The target is a bacterial response regulatory domain-containing protein.

Target sequence: MKAKKLRILLVEDNPEDVLIAERSLMKANMREKSELFVVRDGQEALDFLRHKGKFPDAARPDLILLDLKLPKVNGHEVLAEIKADDRLRRIPVIVLTVSEREEDMVKAYNSGASGYITKPPSSAEFAKVIETVLDYWRISELPSQSGNGVESR

Starting binder sequence: NEKEEEEEELRRLFIRWFRLQRKVANGEDSPEVYKELREVSRKIFKLSKKVGSSIFLIFVFFPQ

Folding the sequences together gives this model.
Amino acid sequence: MKAKKLRILLVEDNPEDVLIAERSLMKANMREKSELFVVRDGQEALDFLRHKGKFPDAARPDLILLDLKLPKVNGHEVLAEIKADDRLRRIPVIVLTVSEREEDMVKAYNSGASGYITKPPSSAEFAKVIETVLDYWRISELPSQSGNGVESR
Amino acid sequence: NEKEEEEEELRRLFIRWFRLQRKVANGEDSPEVYKELREVSRKIFKLSKKVGSSIFLIFVFFPQ
């Protein structure tokens, strides 16, 4: 069976970070295997996930990349609402933010985040983080192999 | 080289973590899956801090 495209919802207000994520997905190997959806505030994120407002036909994402600092509905509130909804709570949410504060990490943890990634200061390093997350997610669809080096020959 | 080995181990742990999250998303989420998610997440957290990675994975869904 052909692997379906990985659908990623990026919740991010910063246009530079959106551009970096889009460019990382435009690489030929990733573009054929991934689809990126971008919303720029917390209310749009919830509307997208609930198929409301501007997003009645939105696809269900396989992975959510969520910035904590968002206008309207902030990222912590978005995370809490996702994890309180039985239909949405199983979608992994990786927080992707500039904050290195332990209190933000603890709050995200208590709200149900699956992971927490601090944005590196350079665009090149940030692109590598995005590419790494996408690559690991893609590889995770492949059949599991023994870590002992016992592979079929 | 110790750092190269630790980065490769971290890579394997992340891939495993994503596989487990995929199982949960598909409803294949036995208590054993959650136990393994917790274990993998702890290893990722510890190793990420050791090697200075910007990626921290926190397992927060179902404490056991």

All complexes here are computer models, and every binding outcome is predicted from them rather than measured.

## Mutant 1: A25N, S54R, I58F

In the starting binder, A25 on the first helix grazes target R90. The loop residues S54 and I58 flank the binder's short strand, with S54 brushing target I117 and T118 and I58 resting against target Y109.

Predicted binding is much stronger, so this mutant becomes the current lead. The binder shifts, and N25 meets target P92. R54 forms a salt bridge with target E100, hydrogen bonds to T118 and lies against P120 and V129. F58 spreads over target M105, Y109 and A113 through Y116, with a backbone hydrogen bond to S114. The larger side chains probably anchor both ends of the strand, although no single mutation can take the credit.

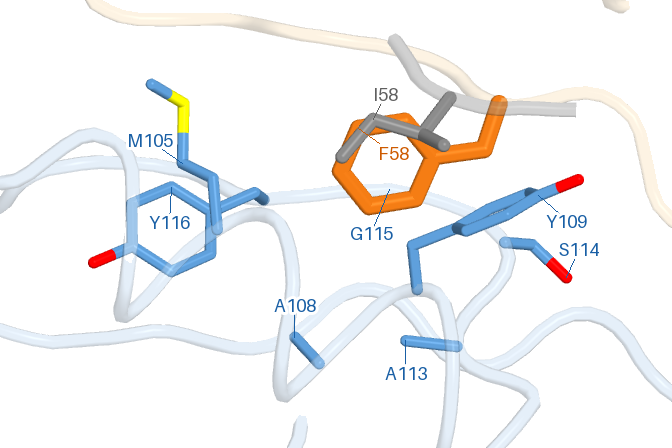
I58F, with the old side chain in gray, the new one in orange and target residues, including M105, Y109 and Y116, in blue. Only one of the repeated predictions is pictured each time, with dashes for its possible hydrogen bonds; the text counts only contacts that most of the models share.

## Mutant 2: N25F, R54K

In the current lead, N25 touches target P92, while R54 ties its loop to target E100, T118, P120 and V129.

This pair is predicted to bind much worse. The binder repositions, F25 lies against target I91 and P92, and K54 trades the arginine's contacts for a salt bridge with target E125. Binder K49 also loses its salt bridge to target E102. The rearrangement may be what costs so much, but either mutation could drive it.

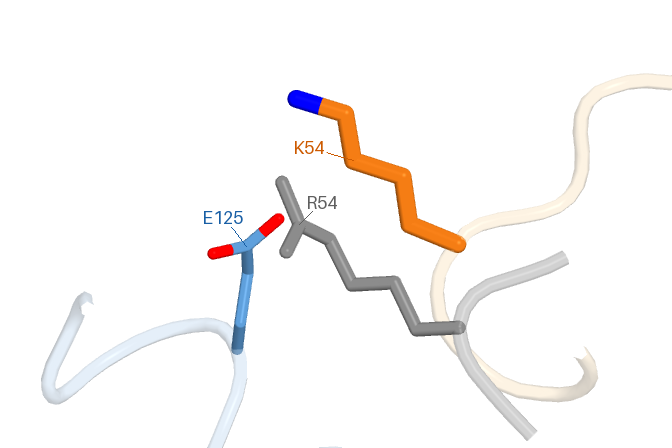
R54K near target E125, with the old binder superimposed on the new pose.

## Mutant 3: F56M, V60A

On the binder's strand, F56 pairs its backbone with target Y116 and sets its ring against target M105. V60, in the following loop, only skims target G112 through S114.

Predicted affinity decreases. M56 keeps both interactions and A60 skims the same stretch, so the contacts offer little explanation. A flexible methionine may cover target M105 less well than a ring does, or alanine may give the loop less support.

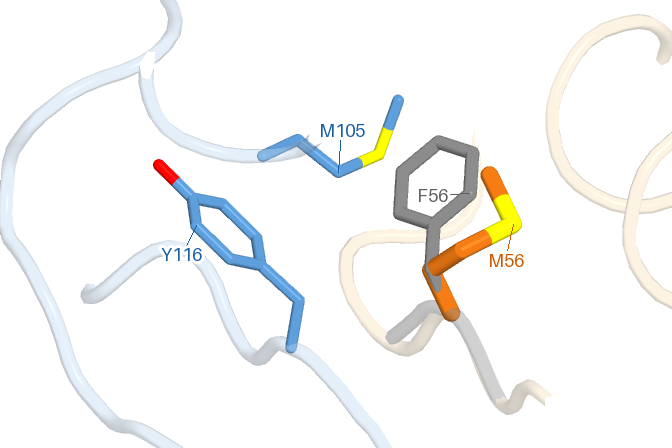
F56M beside target M105 and Y116.

## Mutant 4: Q21M, R54K, F62D

Q21 on the first helix sits against target P92, and R54 engages the target around E100 and T118. Near the binder's tail, F62 leans on target R89 and R90.

The combination is predicted to diminish binding. M21 still touches target P92. K54 keeps the salt bridge to target E100 and the backbone pairing with T118, but loses the side-chain hydrogen bond to T118 and the packing against P120. D62 finds no lasting partner despite the nearby arginines. Lysine plausibly cannot replace arginine's broad hydrogen-bonding group, though the other mutations may contribute.

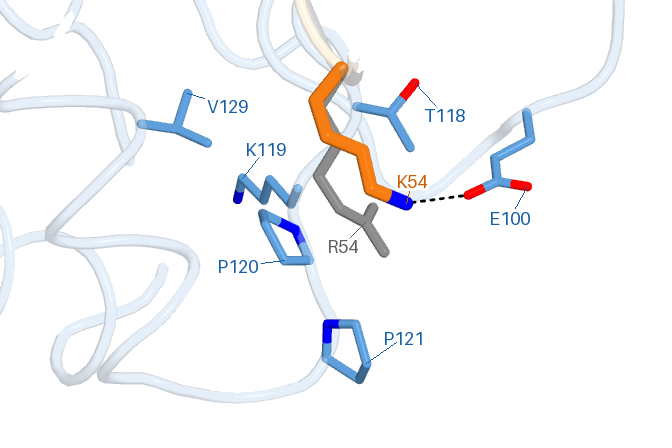
R54K among target E100, T118, P120 and V129.

## Mutant 5: R12E, R16V

Both arginines lie on the binder's first helix. R12 has no persistent contact with the target, and R16 only brushes target R153.

Predicted binding is about the same, and the current lead stays. Neither new residue engages the target, which probably explains why such a substantial change in charge is tolerated.

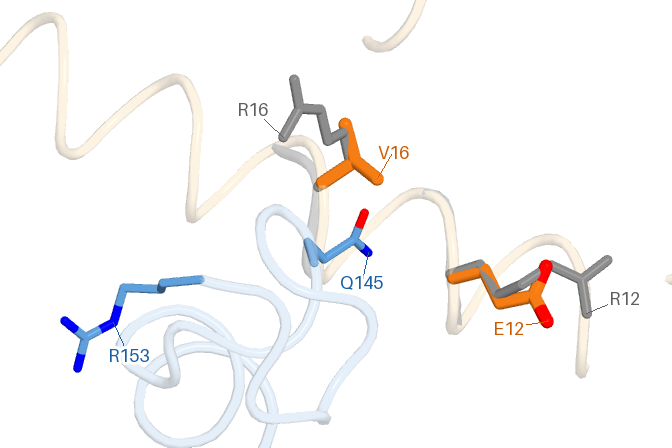
R16V and R12E, shown with target Q145 and R153.

## Mutant 6: F18I, L57S

F18 projects from the first helix into a hydrophobic patch formed by target I94, Y136 and W137. L57, on the strand, lightly touches target I94, S114 and G115.

Predicted affinity decreases sharply. I18 contacts target Y136, W137 and S140 but no longer reaches I94, S57 has no stable partner, and the binder shifts. Shrinking one side chain and making the other polar likely weakens the hydrophobic center where helix and strand meet the target.

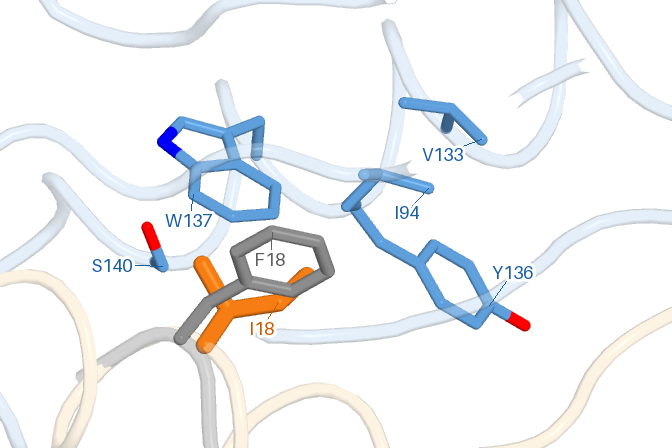
F18I with target I94, V133, Y136, W137 and S140.

## Mutant 7: R19E, R54K, F62D

R19 on the first helix hydrogen bonds to the backbone of target S140, close to the like charge of target R153. R54 holds target E100, T118 and P120, and F62 covers target R89 and R90.

This mutant is predicted to bind worse. E19 touches target S140 without the hydrogen bond, K54 retains only part of the arginine's network, and D62 just grazes target R89. The result resembles mutant 4, suggesting that the cost lies in the shared R54K, F62D or both.

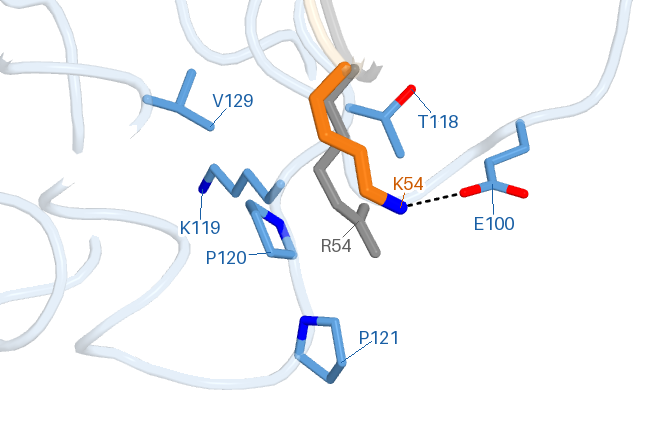
R54K beside target E100, T118 through P121, and V129.

## Mutant 8: F14Y, G27Y

F14 on the first helix rests against target Y136. G27, in the loop after that helix, makes only glancing contact with target R90.

Together these mutations are predicted to boost binding, and both carry forward in the current lead. Y14 stays on target Y136, Y27 now lies against target R90, and binder R22 adds packing with target W137. An aromatic ring suits the flat face of an arginine, so the added surface at position 27 is a plausible cause, but its effect is not separated from that of F14Y.

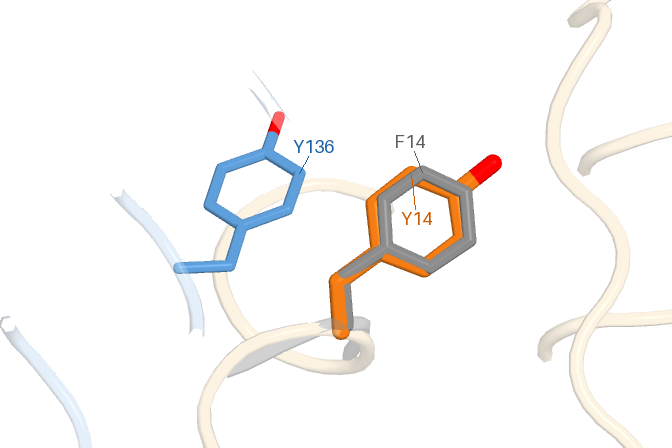
F14Y next to target Y136.

## Mutant 9: N25E, I55W

N25 contacts target P92, while I55 on the strand nestles among target I117, V129 and T132.

Predicted binding is far weaker. E25 still touches target P92 but brings its negative charge up against target D62. W55 keeps target I117 and T132, exchanging V129 for V133 and Y136. Charge repulsion and an oversized ring in a site suited to isoleucine are both reasonable suspects.

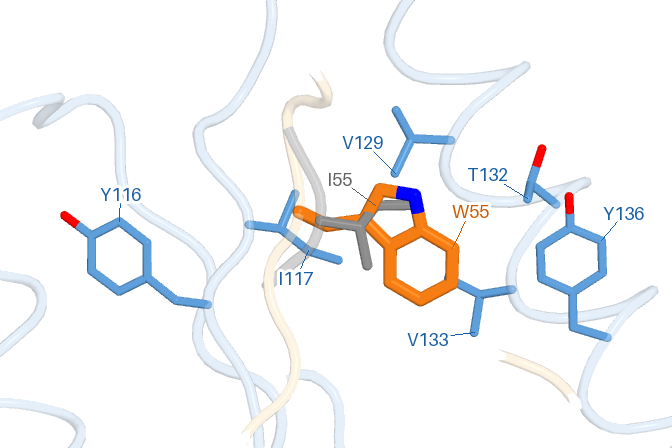
I55W among target I117, V129, T132, V133 and Y136.

## Mutant 10: F56Y, F58I

Both binder phenylalanines touch target M105, and F58 also covers target Y109 and A113 through Y116.

A large decrease in predicted affinity follows. The backbone hydrogen bonds at both positions survive, but Y56 loses target M105 and the packing of I58 shrinks to target Y109 alone. Backbone pairing apparently cannot make up for leaving this hydrophobic surface poorly covered.

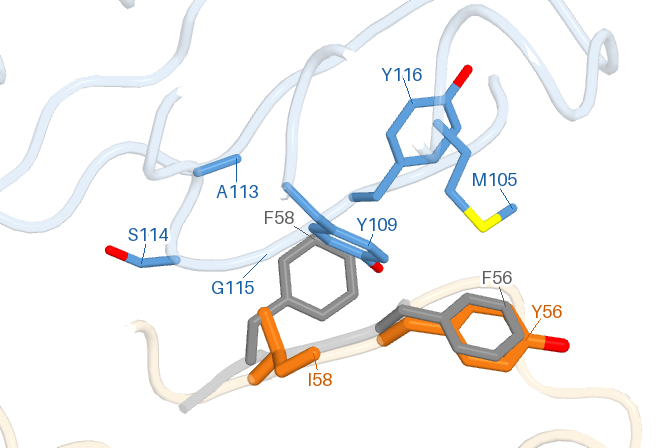
F58I and F56Y with target M105, Y109 and A113 through Y116.

## Mutant 11: Q21T, F62V

Q21 meets target P92 from the first helix, and F62 lies along target R89 and R90.

There is little change in predicted binding, and neither mutation is kept. T21 preserves the contact with target P92, while V62 loses touch with the target. Elsewhere, binder N25 gains a hydrogen bond to target R60, and binder V60 settles against target Y109 and G112. Either the ring at position 62 is dispensable or these gains offset its loss.

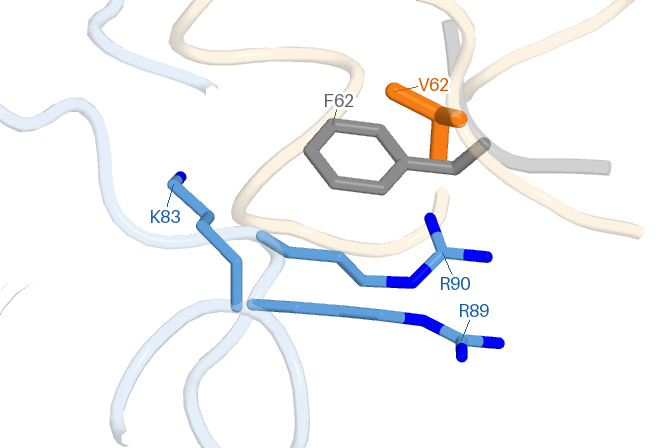
F62V near target K83, R89 and R90.

## Mutant 12: E7K, F56Y

E7, early in the first helix, makes no sustained target contact. F56 touches target M105 and pairs with the backbone of target Y116.

Predicted affinity is essentially unchanged, so the current lead stands. K7 remains off the interface, and Y56 keeps both interactions. Tyrosine thus seems acceptable here when F58 is present, pointing to F58I as the main liability in mutant 10.

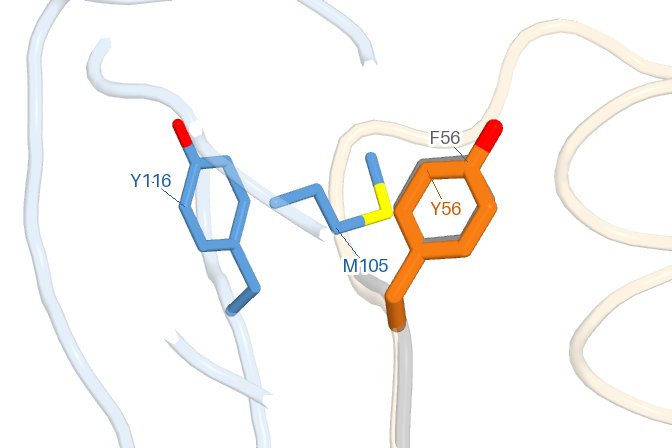
F56Y alongside target M105 and Y116.

## Mutant 13: I15M, R54A, I55M

I15 on the first helix contacts target Y136, I139 and S140. R54 engages target E100 and T118 through P120, and I55 fits against target I117, V129 and T132.

The mutant is predicted to bind worse. A54 retains only the backbone pairing with target T118. M15 loses target S140, and M55 now touches target I117 and Y136. Stripping away arginine's polar network is a likely cost, though the methionines also alter the packing.

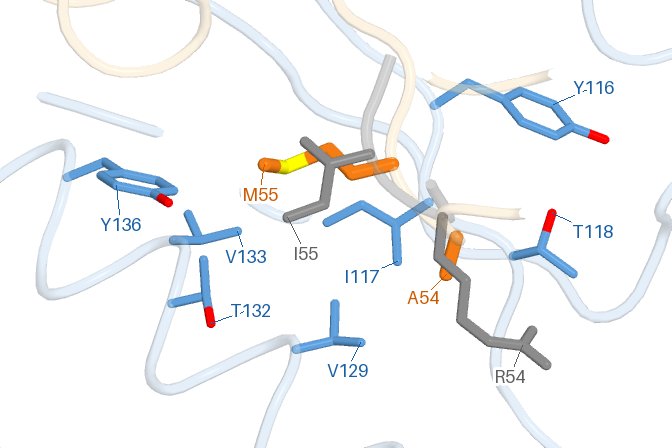
R54A and I55M with target I117, T118, V129, T132 and Y136.

## Mutant 14: I55V, F56W, F62W

On the strand, I55 faces target I117, V129 and T132, and F56 faces target M105. Farther along, F62 rests on target R89 and R90.

These mutations are predicted to diminish binding greatly. V55 contacts target I117 and V133, losing V129 and T132. Both tryptophans keep their predecessors' contacts, and W56 adds packing against target Y116. Valine may underfill its site, or tryptophan may crowd the strand, but the contacts do not clearly explain so large a drop.

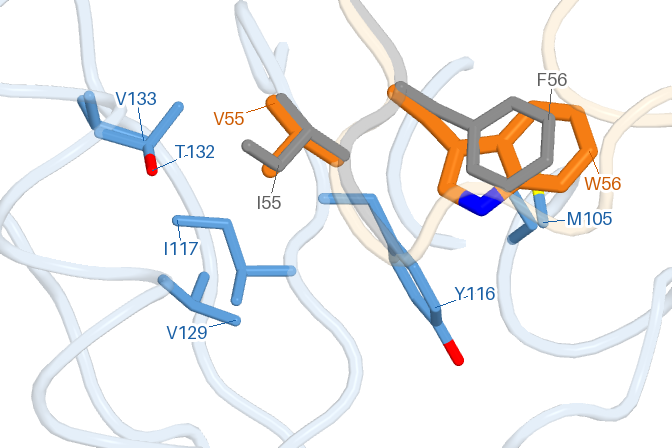
I55V and F56W beside target M105, Y116, I117, V129 and V133.

## Mutant 15: R19Y, D29E, F62Y

R19 hydrogen bonds to the backbone of target S140 and L142. The binder's loop residue D29 forms a salt bridge with target R90, and F62 touches target R89 and R90.

Predicted binding holds about level, leaving the current lead in place. Y19 only brushes target S140 and Q145, E29 keeps the salt bridge, and Y62 adds hydrogen bonds to target K83 and the R89 backbone. Gains and losses may cancel. Binder R54 also loses its salt bridge with target E100, which suggests that this interaction alone is not essential.

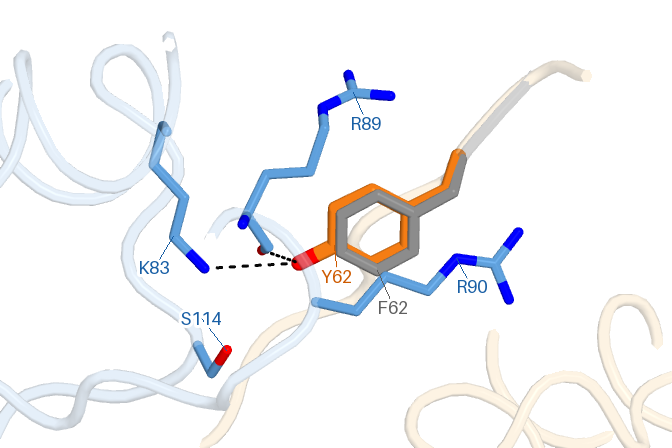
F62Y with target K83, R89, R90 and S114.

## Mutant 16: W17T, F56G, L57S

W17 on the first helix lies against target S114. On the strand, F56 covers target M105, and L57 skims target I94, S114 and G115.

Binding is predicted to be much weaker. T17 no longer holds the target, G56 keeps only its backbone pairing with target Y116, and S57 hydrogen bonds to the backbone of target S114. Nearby, binder R54 loses hydrogen bonds and binder I55 loses target I117. Less hydrophobic bulk and a flexible glycine probably loosen the whole strand.

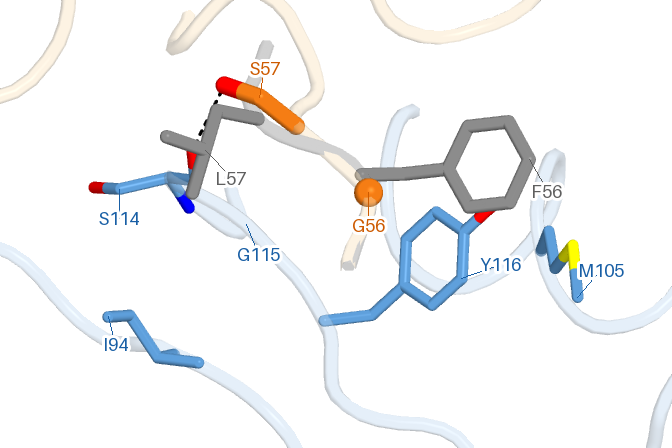
F56G and L57S near target I94, M105 and S114 through Y116.

## Mutant 17: Y27Q, F58L

Y27 leans on target R90, while F58 spans target M105, Y109 and A113 through Y116.

Predicted affinity decreases steeply. Q27 still touches target R90. L58 keeps the backbone hydrogen bond to target S114, but its packing is confined to Y109, just as with isoleucine. That repeated pattern suggests the site needs phenylalanine's broad ring, although Y27Q may share the blame.

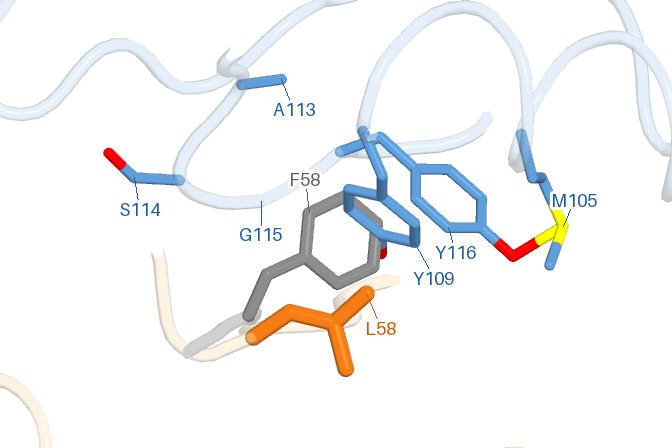
F58L among target M105, Y109 and A113 through Y116.

## Mutant 18: R22E, Y27W

R22 on the first helix forms a salt bridge with target E141 and hydrogen bonds to target S140 and the W137 backbone. Y27 sits against target R90.

This mutant is predicted to bind about as well as the current lead and is not carried forward. W27 stays on target R90, while E22 gives up the arginine's contacts and sits near the like charge of target E141. The contacts do not explain this tolerance. Those polar interactions may be worth little, or tryptophan may compensate.

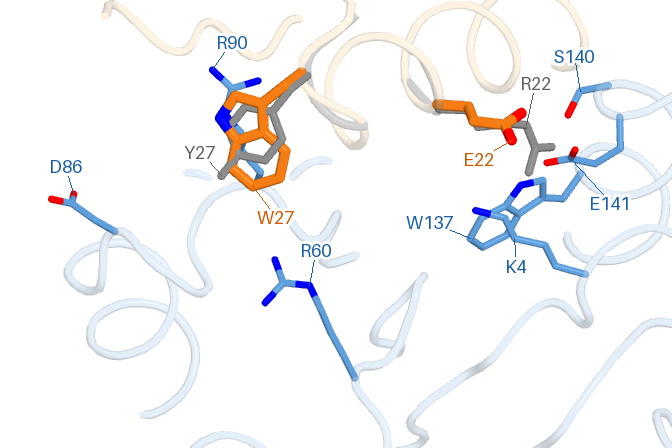
R22E and Y27W with target R90, W137, S140 and E141.

## What the predictions favor

The best design overall is mutant 8, which carries F14Y, A25N, G27Y, S54R and I58F and is predicted to bind much better than the starting binder.

Final binder sequence: NEKEEEEEELRRLYIRWFRLQRKVNNYEDSPEVYKELREVSRKIFKLSKKVGSRIFLFFVFFPQ

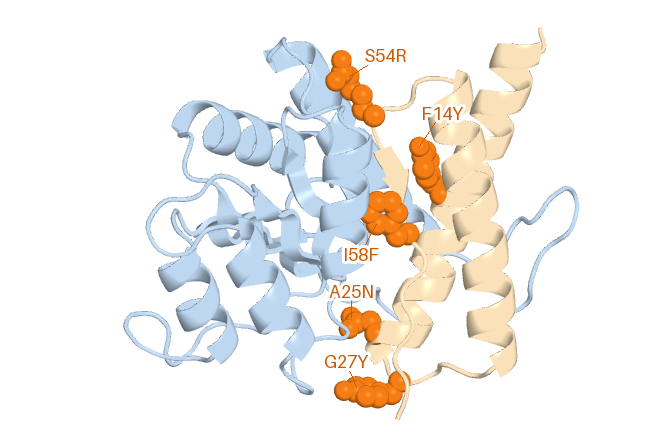
The final complex, with the target in pale blue, the binder in pale orange and side chains that differ from the start as orange spheres.

The predictions favor a binder strand that pairs with the target backbone from S114 to T118 and is held by well-fitted side chains. The clearest preference is phenylalanine at binder position 58, covering target M105, Y109 and Y116. Arginine is favored at 54 for its reach and hydrogen bonding, isoleucine at 55 for its fit against target I117 and V129, and phenylalanine or tyrosine at 56. Since the mutations come in groups, these preferences are inferences.

On the binder's first helix, the models favor F18 against target I94, Y136 and W137, with W17 and the strand's L57 left hydrophobic. The best design also has aromatic residues at 14 and 27, against target Y136 and R90, and a small, neutral polar residue at 25. Binder positions 7, 12 and 16 tolerate charge changes, and 19, 21, 22, 29 and 62 accept substitutions in at least some combinations.

The changes to avoid are those that accompany weaker predicted binding: aliphatic replacements for binder F18 or F58, lysine or alanine at 54, valine, methionine or tryptophan at 55, and glycine, methionine or tryptophan at 56. The same caution applies to serine at 57, aspartate at 62, and phenylalanine or glutamate at 25, where a negative charge faces target D62.